Engineer: The target is a protein of the GYD domain superfamily, with the sequence MPYYVILSTLTDDGRETLKENPERILEVNKEIEKMGIRVIQQFAVLGPYDFVNIVEAPDNITVMKMSVELGSRGTVQLMTMPAISVEELIKSLKV
The starting antibody Fv, numbered sequentially along its heavy chain (HC) and light chain (LC), is VH: QVQLVQSGAEVKKPGSSVKVSCKASGGKVKHYAISWVRQAPGQGLEWMGGIRIKYGIPNYAQKFQGRVTITADESTSTAYMELSSLRSEDTAVYYCARVDPDFFMFDFWGQGTLVTVSS VL: DIQMTQSPSSLSASVGDRVTITCRASQSVSLLLNWYQQKPGKAPKLLIYAADYLESGVPSRFSGSGSGTDFTLTISSLQPEDFATYYCQQSSPYSSTFGQGTKVEIK

Predicted structure:
């Protein structure tokens, strides 16, 4: 299954929701997993983004649908990068 | 705890208008939408429309488009629903409810406002 | 517009019975399906959100399942306080639709 790196930024509405219900992070993760996207690792971070997520998903369309669904709520914005492991990249460059 | 308190019952004549208020207190509500739902006697729930208090932009069910006006006053955390050109079939209990921004469930409801339309 | 159809429209049951109520959407609503309980003269009360999350303070005998178009509310062992009308609801940022309701009556 392809990997994706997803950088998330909470909006003002998203930050207020998180203060009121911190467990919402896990509820959204479960929703995403029901869409066919497996959350491998997730970190809350400091800087221009609020979360770094490493996920597996079957294809770009699945990730795009999830991104439109979550983004349309006005609580989060996602920046998504298709990714491969460094091991896979190294293997692909050897002839 | 979030509470939604609605204005009191009203009796109206056909052709008039009614404006129901819904005041939110006891929590963070300006980042939430408020929806309006009505229920005629012995009938089910009917969504009328809603408004995001912070943004002031309403959405209306197609059935009520043109007759309903939903507004909000962010400074008082109050939403308003105005229904014009009242008919006897508009006799119902009118509810407001807070809408969750992630899953859009209506997690807190007002007590309801009975509007009776009779000649 | 999305149509929401509940089945059955009413049912009679005894305390201790397992009750199942179904809800079908005319098109996929993903997981955005909620369930409410309403007693006469009272506002609706949220039971289940996002298909299967139990609202805080709701007894564990209530459960939800489904995705897409077909959803189910189950009461594992009906209690006297569970005699009420139940509504499913699809909801989005822009619109909402309730099912017609299912009245659960004492047998």
């Amino acid at each position: 299954m392809p990997y994706y790196v997803i950088l998330s930024t909470l909006t003002d509405d998203g930050r207020e929701t998180l203060k009121e219900n911190p467990e919402r992070i896990l509820e959204v993760n479960k929703e995403i997993e029901k869409m066919g996207i497996r959350v491998i690792q997730q970190f809350a971070v400091l800087g221009p983004y609020d979360f770094v997520n490493i996920v597996e998903a079957p294809d770009n369309i699945t990730v795009m649908k999830m991104s439109v669904e979550l983004g349309s709520r006005g609580t989060v914005q996602l920046m998504t990068m298709p990714a491969i492991s460094v091991e896979e990249l190294i293997k692909s460059l050897k002839v | 705890q979030v509470q939604l308190v609605q204005s009191g019952a009203e009796v109206k004549k056909p052709g008039s208008s009614v404006k129901v208020s819904c005041k939110a207190s006891g929590g963070k509500v300006k980042h939430y939408a408020i929806s309006w739902v009505r229920q005629a006697p012995g009938q089910g729930l009917e969504w009328m429309g809603g408004i995001r208090i912070k943004y002031g932009i309403p959405n209306y069910a197609q059935k009520f488009q043109g007759r309903v006006t939903i507004t909000a006053d962010e400074s008082t955390s109050t939403a308003y629903m105005e229904l014009s050109s009242l008919r006897s079939e508009d006799t119902a209990v009118y509810y407001c409810a807070r809408v969750d921004p992630d899953f859009f469930m209506f997690d807190f409801w007002g007590q309801g406002t009975l509007v009776t339309v009779s000649s | 517009d999305i149509q929401m159809t509940q089945s059955p429209s009413s049912l009679s049951a005894s305390v201790g019975d397992r009750v199942t109520i179904t809800c079908r959407a005319s098109q996929s609503v993903s997981l955005l399906l909620n369930w409410y309980q309403q007693k006469p003269g009272k506002a609706p009360k949220l039971l289940i959100y996002a298909a299967d999350y139990l609202e805080s303070g709701v007894p564990s005998r209530f459960s939800g399942s489904g995705s897409g178009t077909d959803f189910t509310l189950t009461i594992s062992s009906l209690q006297p306080e569970d005699f009420a009308t139940y509504y499913c609801q699809q909801s989005s940022p822009y619109s909402s639709t309730f099912g017609q309701g299912t009245k659960v009556e004492i047998k």

Analyst: Every structure, and every gain, loss or tie in binding, is estimated by computation rather than measured.

Engineer: How does a mutant with HC Y55W and LC D52L compare with the starting design?

Analyst: It ranks about level, so the starting design remains the baseline. In CDR-L2, LC D52 forms salt bridges with target K30 and K34, whereas leucine only rests against K30. In CDR-H2, HC Y55 grazes target D13, and tryptophan finds no lasting contact. Nonpolar contact with the lysine's carbon chain may make up for the lost charge pairing, though the two mutations could also offset each other.

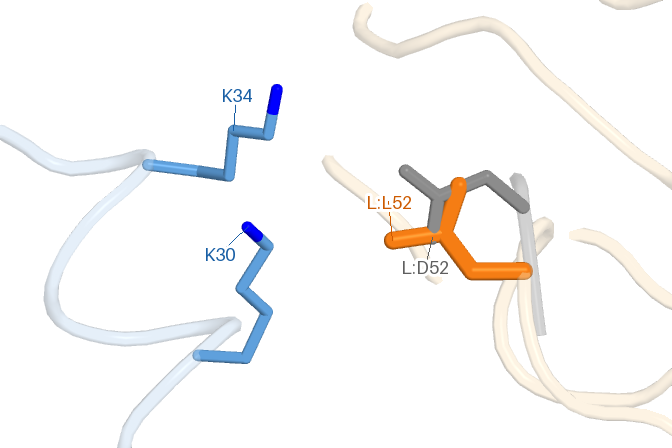
LC D52L is shown with target K30 and K34, with the old side chain in gray, the new one in orange and target residues in blue. Each close-up shows one of several predicted models, with close polar atoms joined by dashes; the text counts only contacts that most of the models share.

Engineer: What happens with HC F104G, in CDR-H3?

Analyst: This mutant is expected to be a stronger binder, and it becomes the baseline. The phenylalanine lies against target R73, while glycine has no steady contact with the target. Losing a contact doesn't explain a gain. Possibly removing the ring relieves crowding, or glycine lets the loop settle more comfortably.

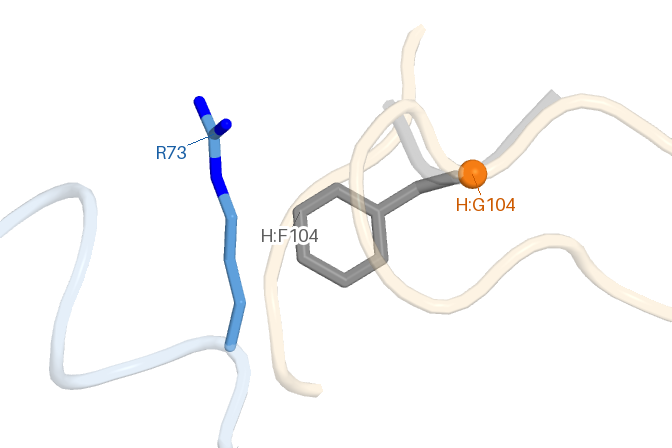
HC F104G is shown with target R73.

Engineer: With that glycine in place, what about LC L31I and E55Q?

Analyst: The pair ranks better, and both are carried forward. In CDR-L1, LC L31 touches target E31 and K34, while isoleucine touches only E31. LC position 55, in CDR-L2, makes no persistent target contact with either side chain. Removing a negative charge might suit a target surface rich in glutamates, but the contacts offer no clear cause, and neither mutation can be credited alone.

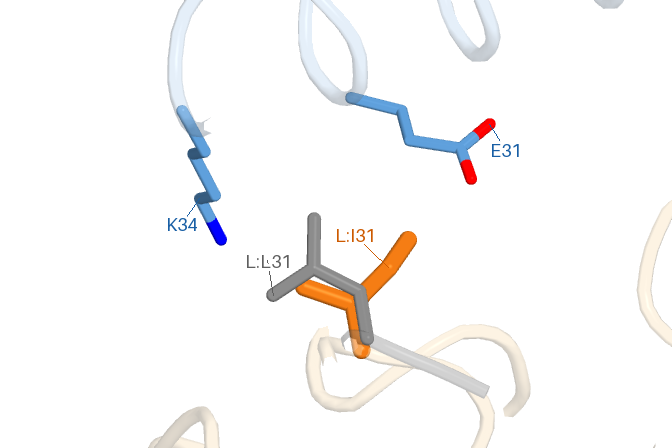
LC L31I is shown with target E31 and K34.

Engineer: And LC Y49F together with LC D52V?

Analyst: A large drop in affinity is predicted, so the baseline stands. LC Y49, a framework residue, lies against target E27 and hydrogen bonds to it. Phenylalanine keeps the ring contact but lacks the hydroxyl for that bond. Valine at LC 52 gives up the salt bridges to target K30 and K34 with nothing in return. Stripping polar partners from this charged helical stretch probably accounts for the drop.

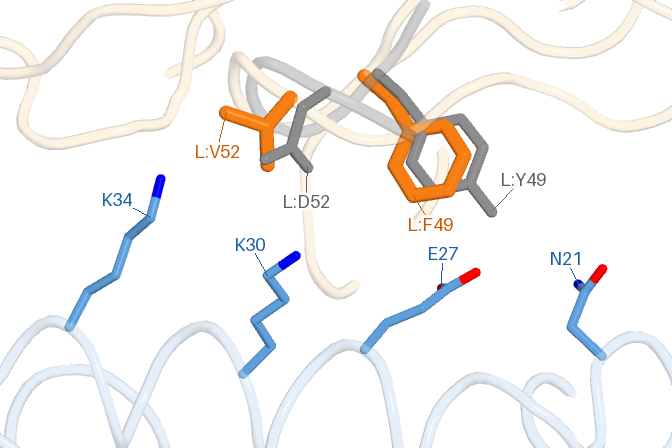
LC Y49F and D52V are shown with target N21, E27, K30 and K34.

Engineer: How does HC H31Y fare alongside HC D102F?

Analyst: The ranking is essentially unchanged, and neither is adopted. In CDR-H1, tyrosine loses the histidine's hydrogen bond to target D13, but still touches D13 and E16 and also reaches D12. In CDR-H3, HC D102 has a salt bridge to target R24 and a hydrogen bond to T75. Phenylalanine forfeits both, keeps the backbone hydrogen bond to R73, and spreads across target G14, T17, L18, R24, V28 and T75.

Nearby, HC P101 gains contact with target T17, HC F103 reaches target V28, and LC Y49 hydrogen bonds to target R24. The broader contact may roughly balance the lost polar bonds.

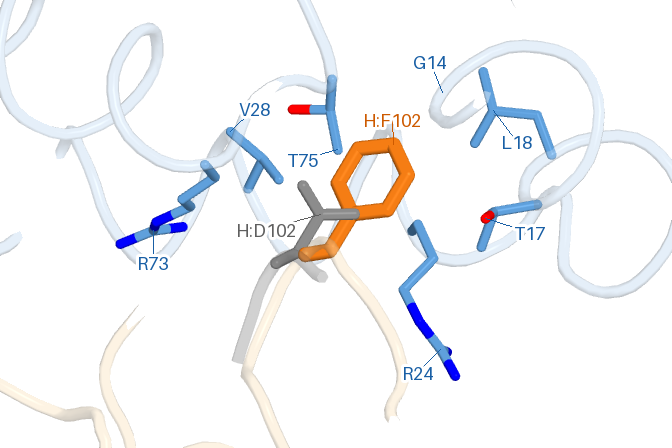
HC D102F is shown with target G14, T17, L18, R24, V28, R73 and T75.

Engineer: What do HC F103R and LC I31N do?

Analyst: They rank far worse than the baseline and are dropped. In the baseline, HC F103 in CDR-H3 sits against target R24 and E27, and LC I31 against target E31. The mutant cannot be placed on the target with confidence, so its contacts are unknown. Both mutations make a hydrophobic side chain polar, and the arginine might be repelled by target R24, but either could be responsible.

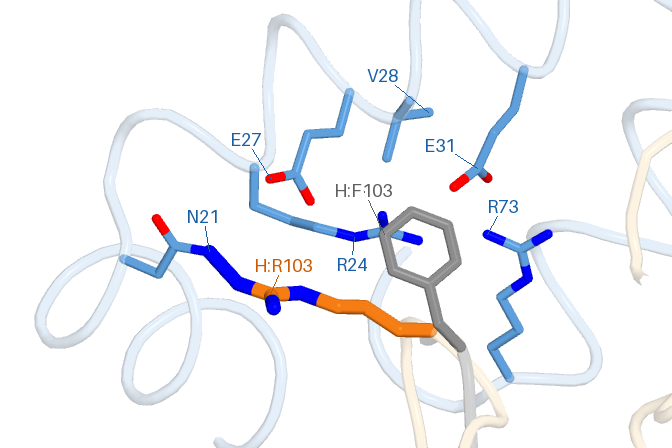
HC F103R is shown with target N21, R24, E27, V28, E31 and R73.

Engineer: What is the outcome for HC M105E, also in CDR-H3?

Analyst: It is expected to reduce affinity, so methionine stays. The methionine only brushes target R24, whereas glutamate forms a salt bridge with it. Elsewhere, HC Y32 meets target T17, and HC K54 and Y55 gain a salt bridge and a hydrogen bond, respectively, to target D13. These gains don't explain the loss. HC D100 and D102 already pair with R24, so another acid may crowd the loop with negative charge.

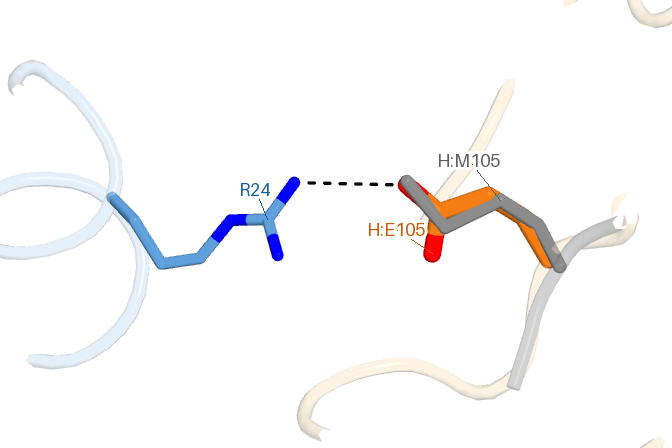
HC M105E is shown with target R24.

Engineer: How about HC D100E with HC F103Y, in the same loop?

Analyst: The result is a predicted weaker binder, and the baseline is kept. Glutamate preserves the salt bridge from HC 100 to target R24. Tyrosine at HC 103 stays against R24, but leaves target E27, touches R73 and hydrogen bonds to E31. HC P101 and D102 pick up target T17, while LC D52 loses its salt bridge to target K30. Even these conservative changes seem to shift the fit, though their separate effects are unknown.

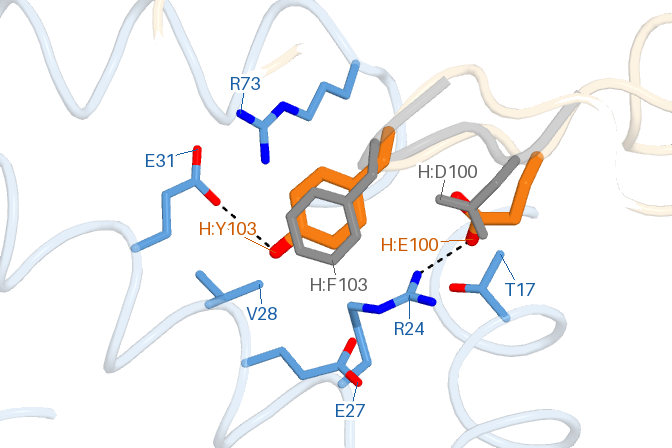
HC F103Y and D100E are shown with target T17, R24, E27, V28, E31 and R73.

Engineer: What does HC K28S do in CDR-H1?

Analyst: It leaves the ranking about where it is, and the baseline keeps lysine. HC K28 lies against target E16 but also near the like charge of target K19. Serine avoids that repulsion, stays in contact with E16 and hydrogen bonds to it. Meanwhile, HC K54 loses a salt bridge to target D12. The gains and losses may cancel.

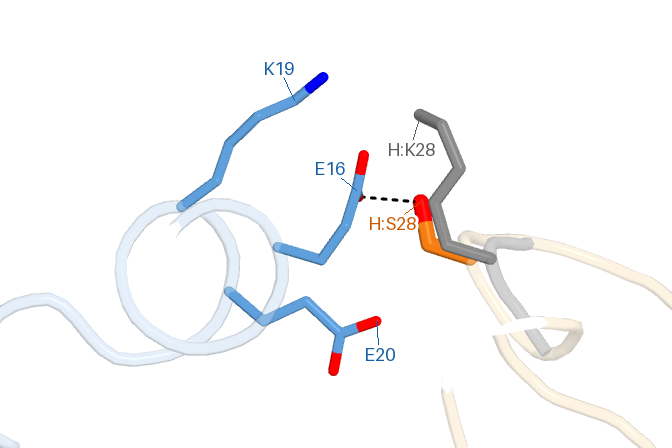
HC K28S is shown with target E16, K19 and E20.

Engineer: Suppose HC H31Y is paired with LC Y53I?

Analyst: That combination is expected to enhance affinity, and it forms the new baseline. Tyrosine at HC 31 again trades the hydrogen bond to target D13 for contact spanning D12, D13 and E16. In CDR-L2, LC Y53 touches target E27 and K30, while the smaller isoleucine keeps only E27. The wider reach at HC 31 may help, but the same mutation gives a tie when paired with HC D102F, so the credit belongs to the pair.

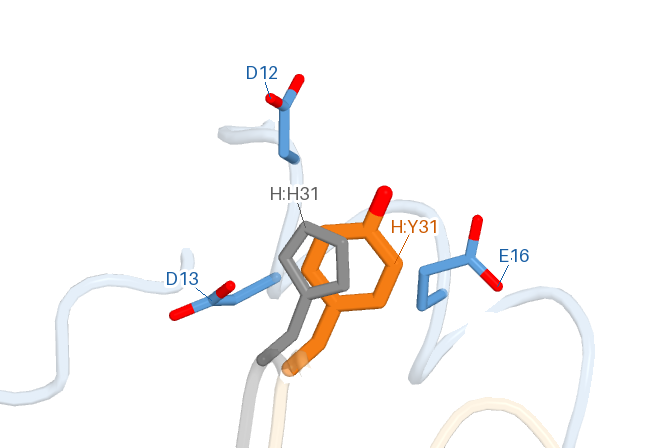
HC H31Y is shown with target D12, D13 and E16.

Engineer: On that baseline, what comes of HC P101H?

Analyst: It ranks much the same, and proline is retained. This CDR-H3 residue touches target T75, which lies in a loop. Histidine keeps that contact and extends to target D13. The extra reach brings no evident benefit, perhaps because it costs the loop some of proline's rigidity.

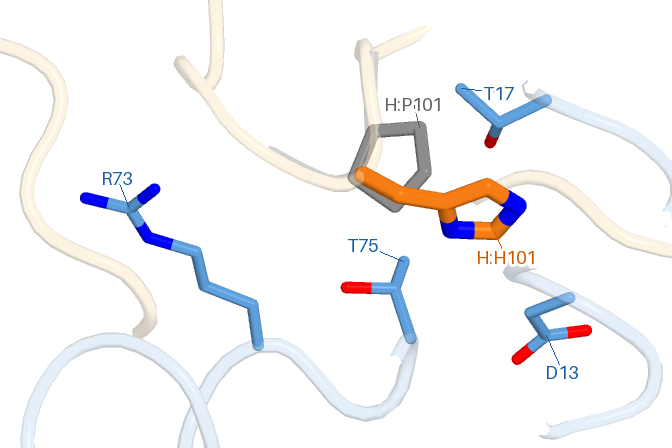
HC P101H is shown with target D13, T17, R73 and T75.

Engineer: And HC D102E by itself?

Analyst: Predicted affinity falls, so aspartate stays. Glutamate keeps the hydrogen bond to target T75 and the backbone bond to R73, and adds contact with V28. It still touches target R24, but its salt bridge moves from R24 to R73. The longer acid seems poorly placed to pair with R24. Phenylalanine also lacks that bridge in the mutant that ties, but covers a broader patch, which may compensate.

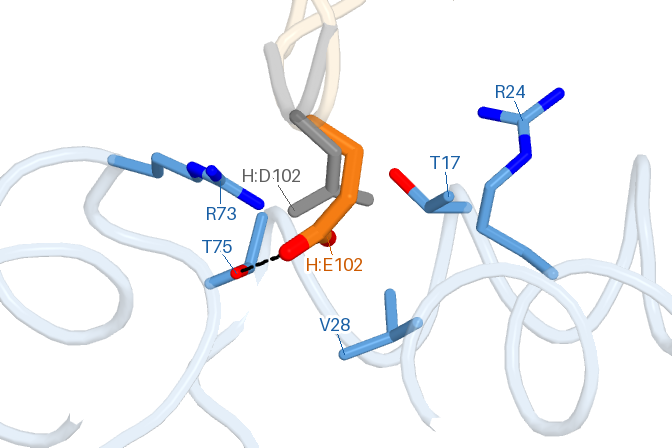
HC D102E is shown with target T17, R24, V28, R73 and T75.

Engineer: What if HC D102E comes with HC K28S?

Analyst: This mutant also ranks below the baseline and is set aside. Serine at HC 28 hydrogen bonds to target E16 and E20, and HC F103 gains contact with target V28. Glutamate at HC 102 keeps the hydrogen bonds to target R73 and T75, but forms no salt bridge with R24 or R73. Since K28S alone is neutral on an earlier baseline, D102E is the likelier cause.

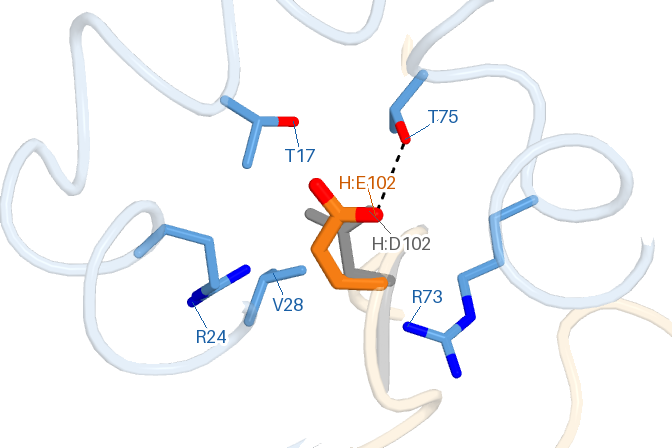
HC D102E, from the mutant that also carries HC K28S, is shown with target T17, R24, V28, R73 and T75.

Engineer: And HC P101H combined with HC D102E?

Analyst: Weaker binding is expected here too, so neither is kept. Histidine touches target D13 and T75, the glutamate pairs with target R73 instead of R24, and HC F103 again reaches target V28. P101H alone is neutral, and every mutant carrying D102E ranks worse, which points to the glutamate.

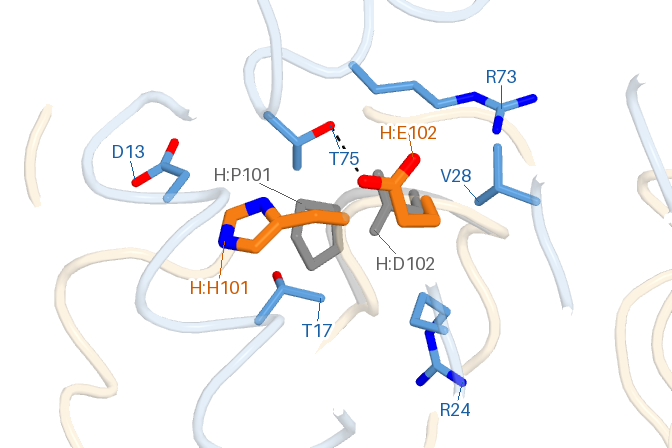
HC D102E and P101H are shown with target D13, T17, R24, V28, R73 and T75.

Engineer: What does LC D52V do on its own?

Analyst: It ranks worse, and aspartate remains. The salt bridges to target K30 and K34 disappear, and valine makes no steady contact in their place. The longer leucine does reach K30, which may be why its mutant ties. The drop is also smaller than with LC Y49F included, suggesting that the tyrosine's hydroxyl matters, although the baselines differ.

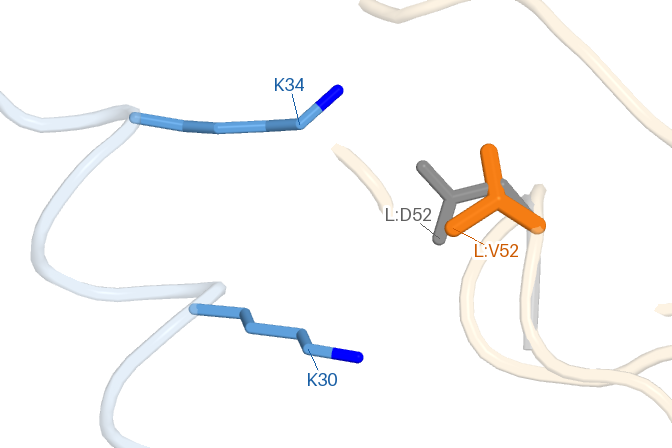
LC D52V is shown with target K30 and K34.

Engineer: How does HC K54S turn out?

Analyst: There is no appreciable change in ranking, and the baseline holds. In this baseline the CDR-H2 lysine only skims target D12, and serine has no lasting target contact. The position appears to contribute little.

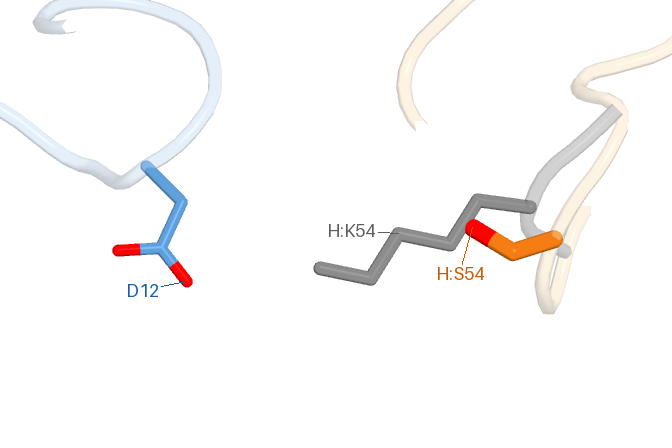
HC K54S is shown with target D12.

Engineer: Which design is best overall?

Analyst: The one carrying HC H31Y and F104G with LC L31I, Y53I and E55Q. It ranks far better than the start, and its interface is predicted with confidence. Its sequence is VH: QVQLVQSGAEVKKPGSSVKVSCKASGGKVKYYAISWVRQAPGQGLEWMGGIRIKYGIPNYAQKFQGRVTITADESTSTAYMELSSLRSEDTAVYYCARVDPDFGMFDFWGQGTLVTVSS VL: DIQMTQSPSSLSASVGDRVTITCRASQSVSILLNWYQQKPGKAPKLLIYAADILQSGVPSRFSGSGSGTDFTLTISSLQPEDFATYYCQQSSPYSSTFGQGTKVEIK

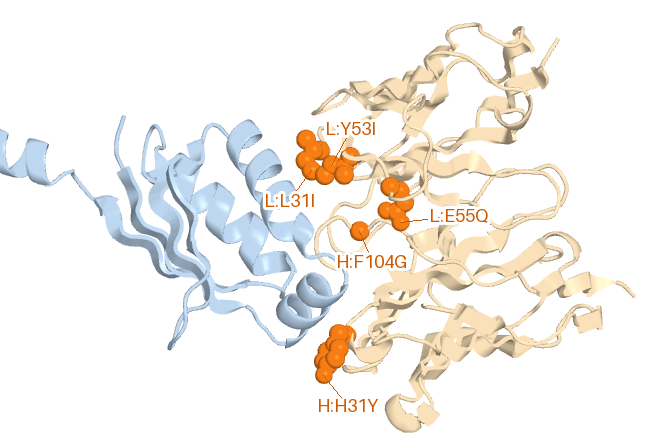
The whole final complex is shown with the target in pale blue, the binder in pale orange and the side chains that differ from the start as orange spheres.

Engineer: So what does this target want from a binder?

Analyst: The predictions favor well-placed polar partners for its charged, largely helical surface. In CDR-H3, HC D100 and D102 pair with target R24, D102 also bonds to R73 and T75, and HC F103 lays a ring against R24 and E27. HC Y32 and R98 engage target E20, while HC R52 pairs with target D13 and bonds to the backbone of R73. LC Y49 offers a hydroxyl to target E27, and LC D52 an acid to target K30 and K34.

Around these, the predictions favor glycine at HC 104 and, as parts of paired mutations, tyrosine at HC 31, isoleucine at LC 31 and 53, and glutamine at LC 55. HC 28, 54 and 101 tolerate the replacements tried.

They argue against glutamate at HC 102 or 105 and valine at LC 52, especially with LC Y49F. They also disfavor HC D100E with F103Y and, strongly, HC F103R with LC I31N. An added contact, even a salt bridge, does not by itself improve predicted binding here.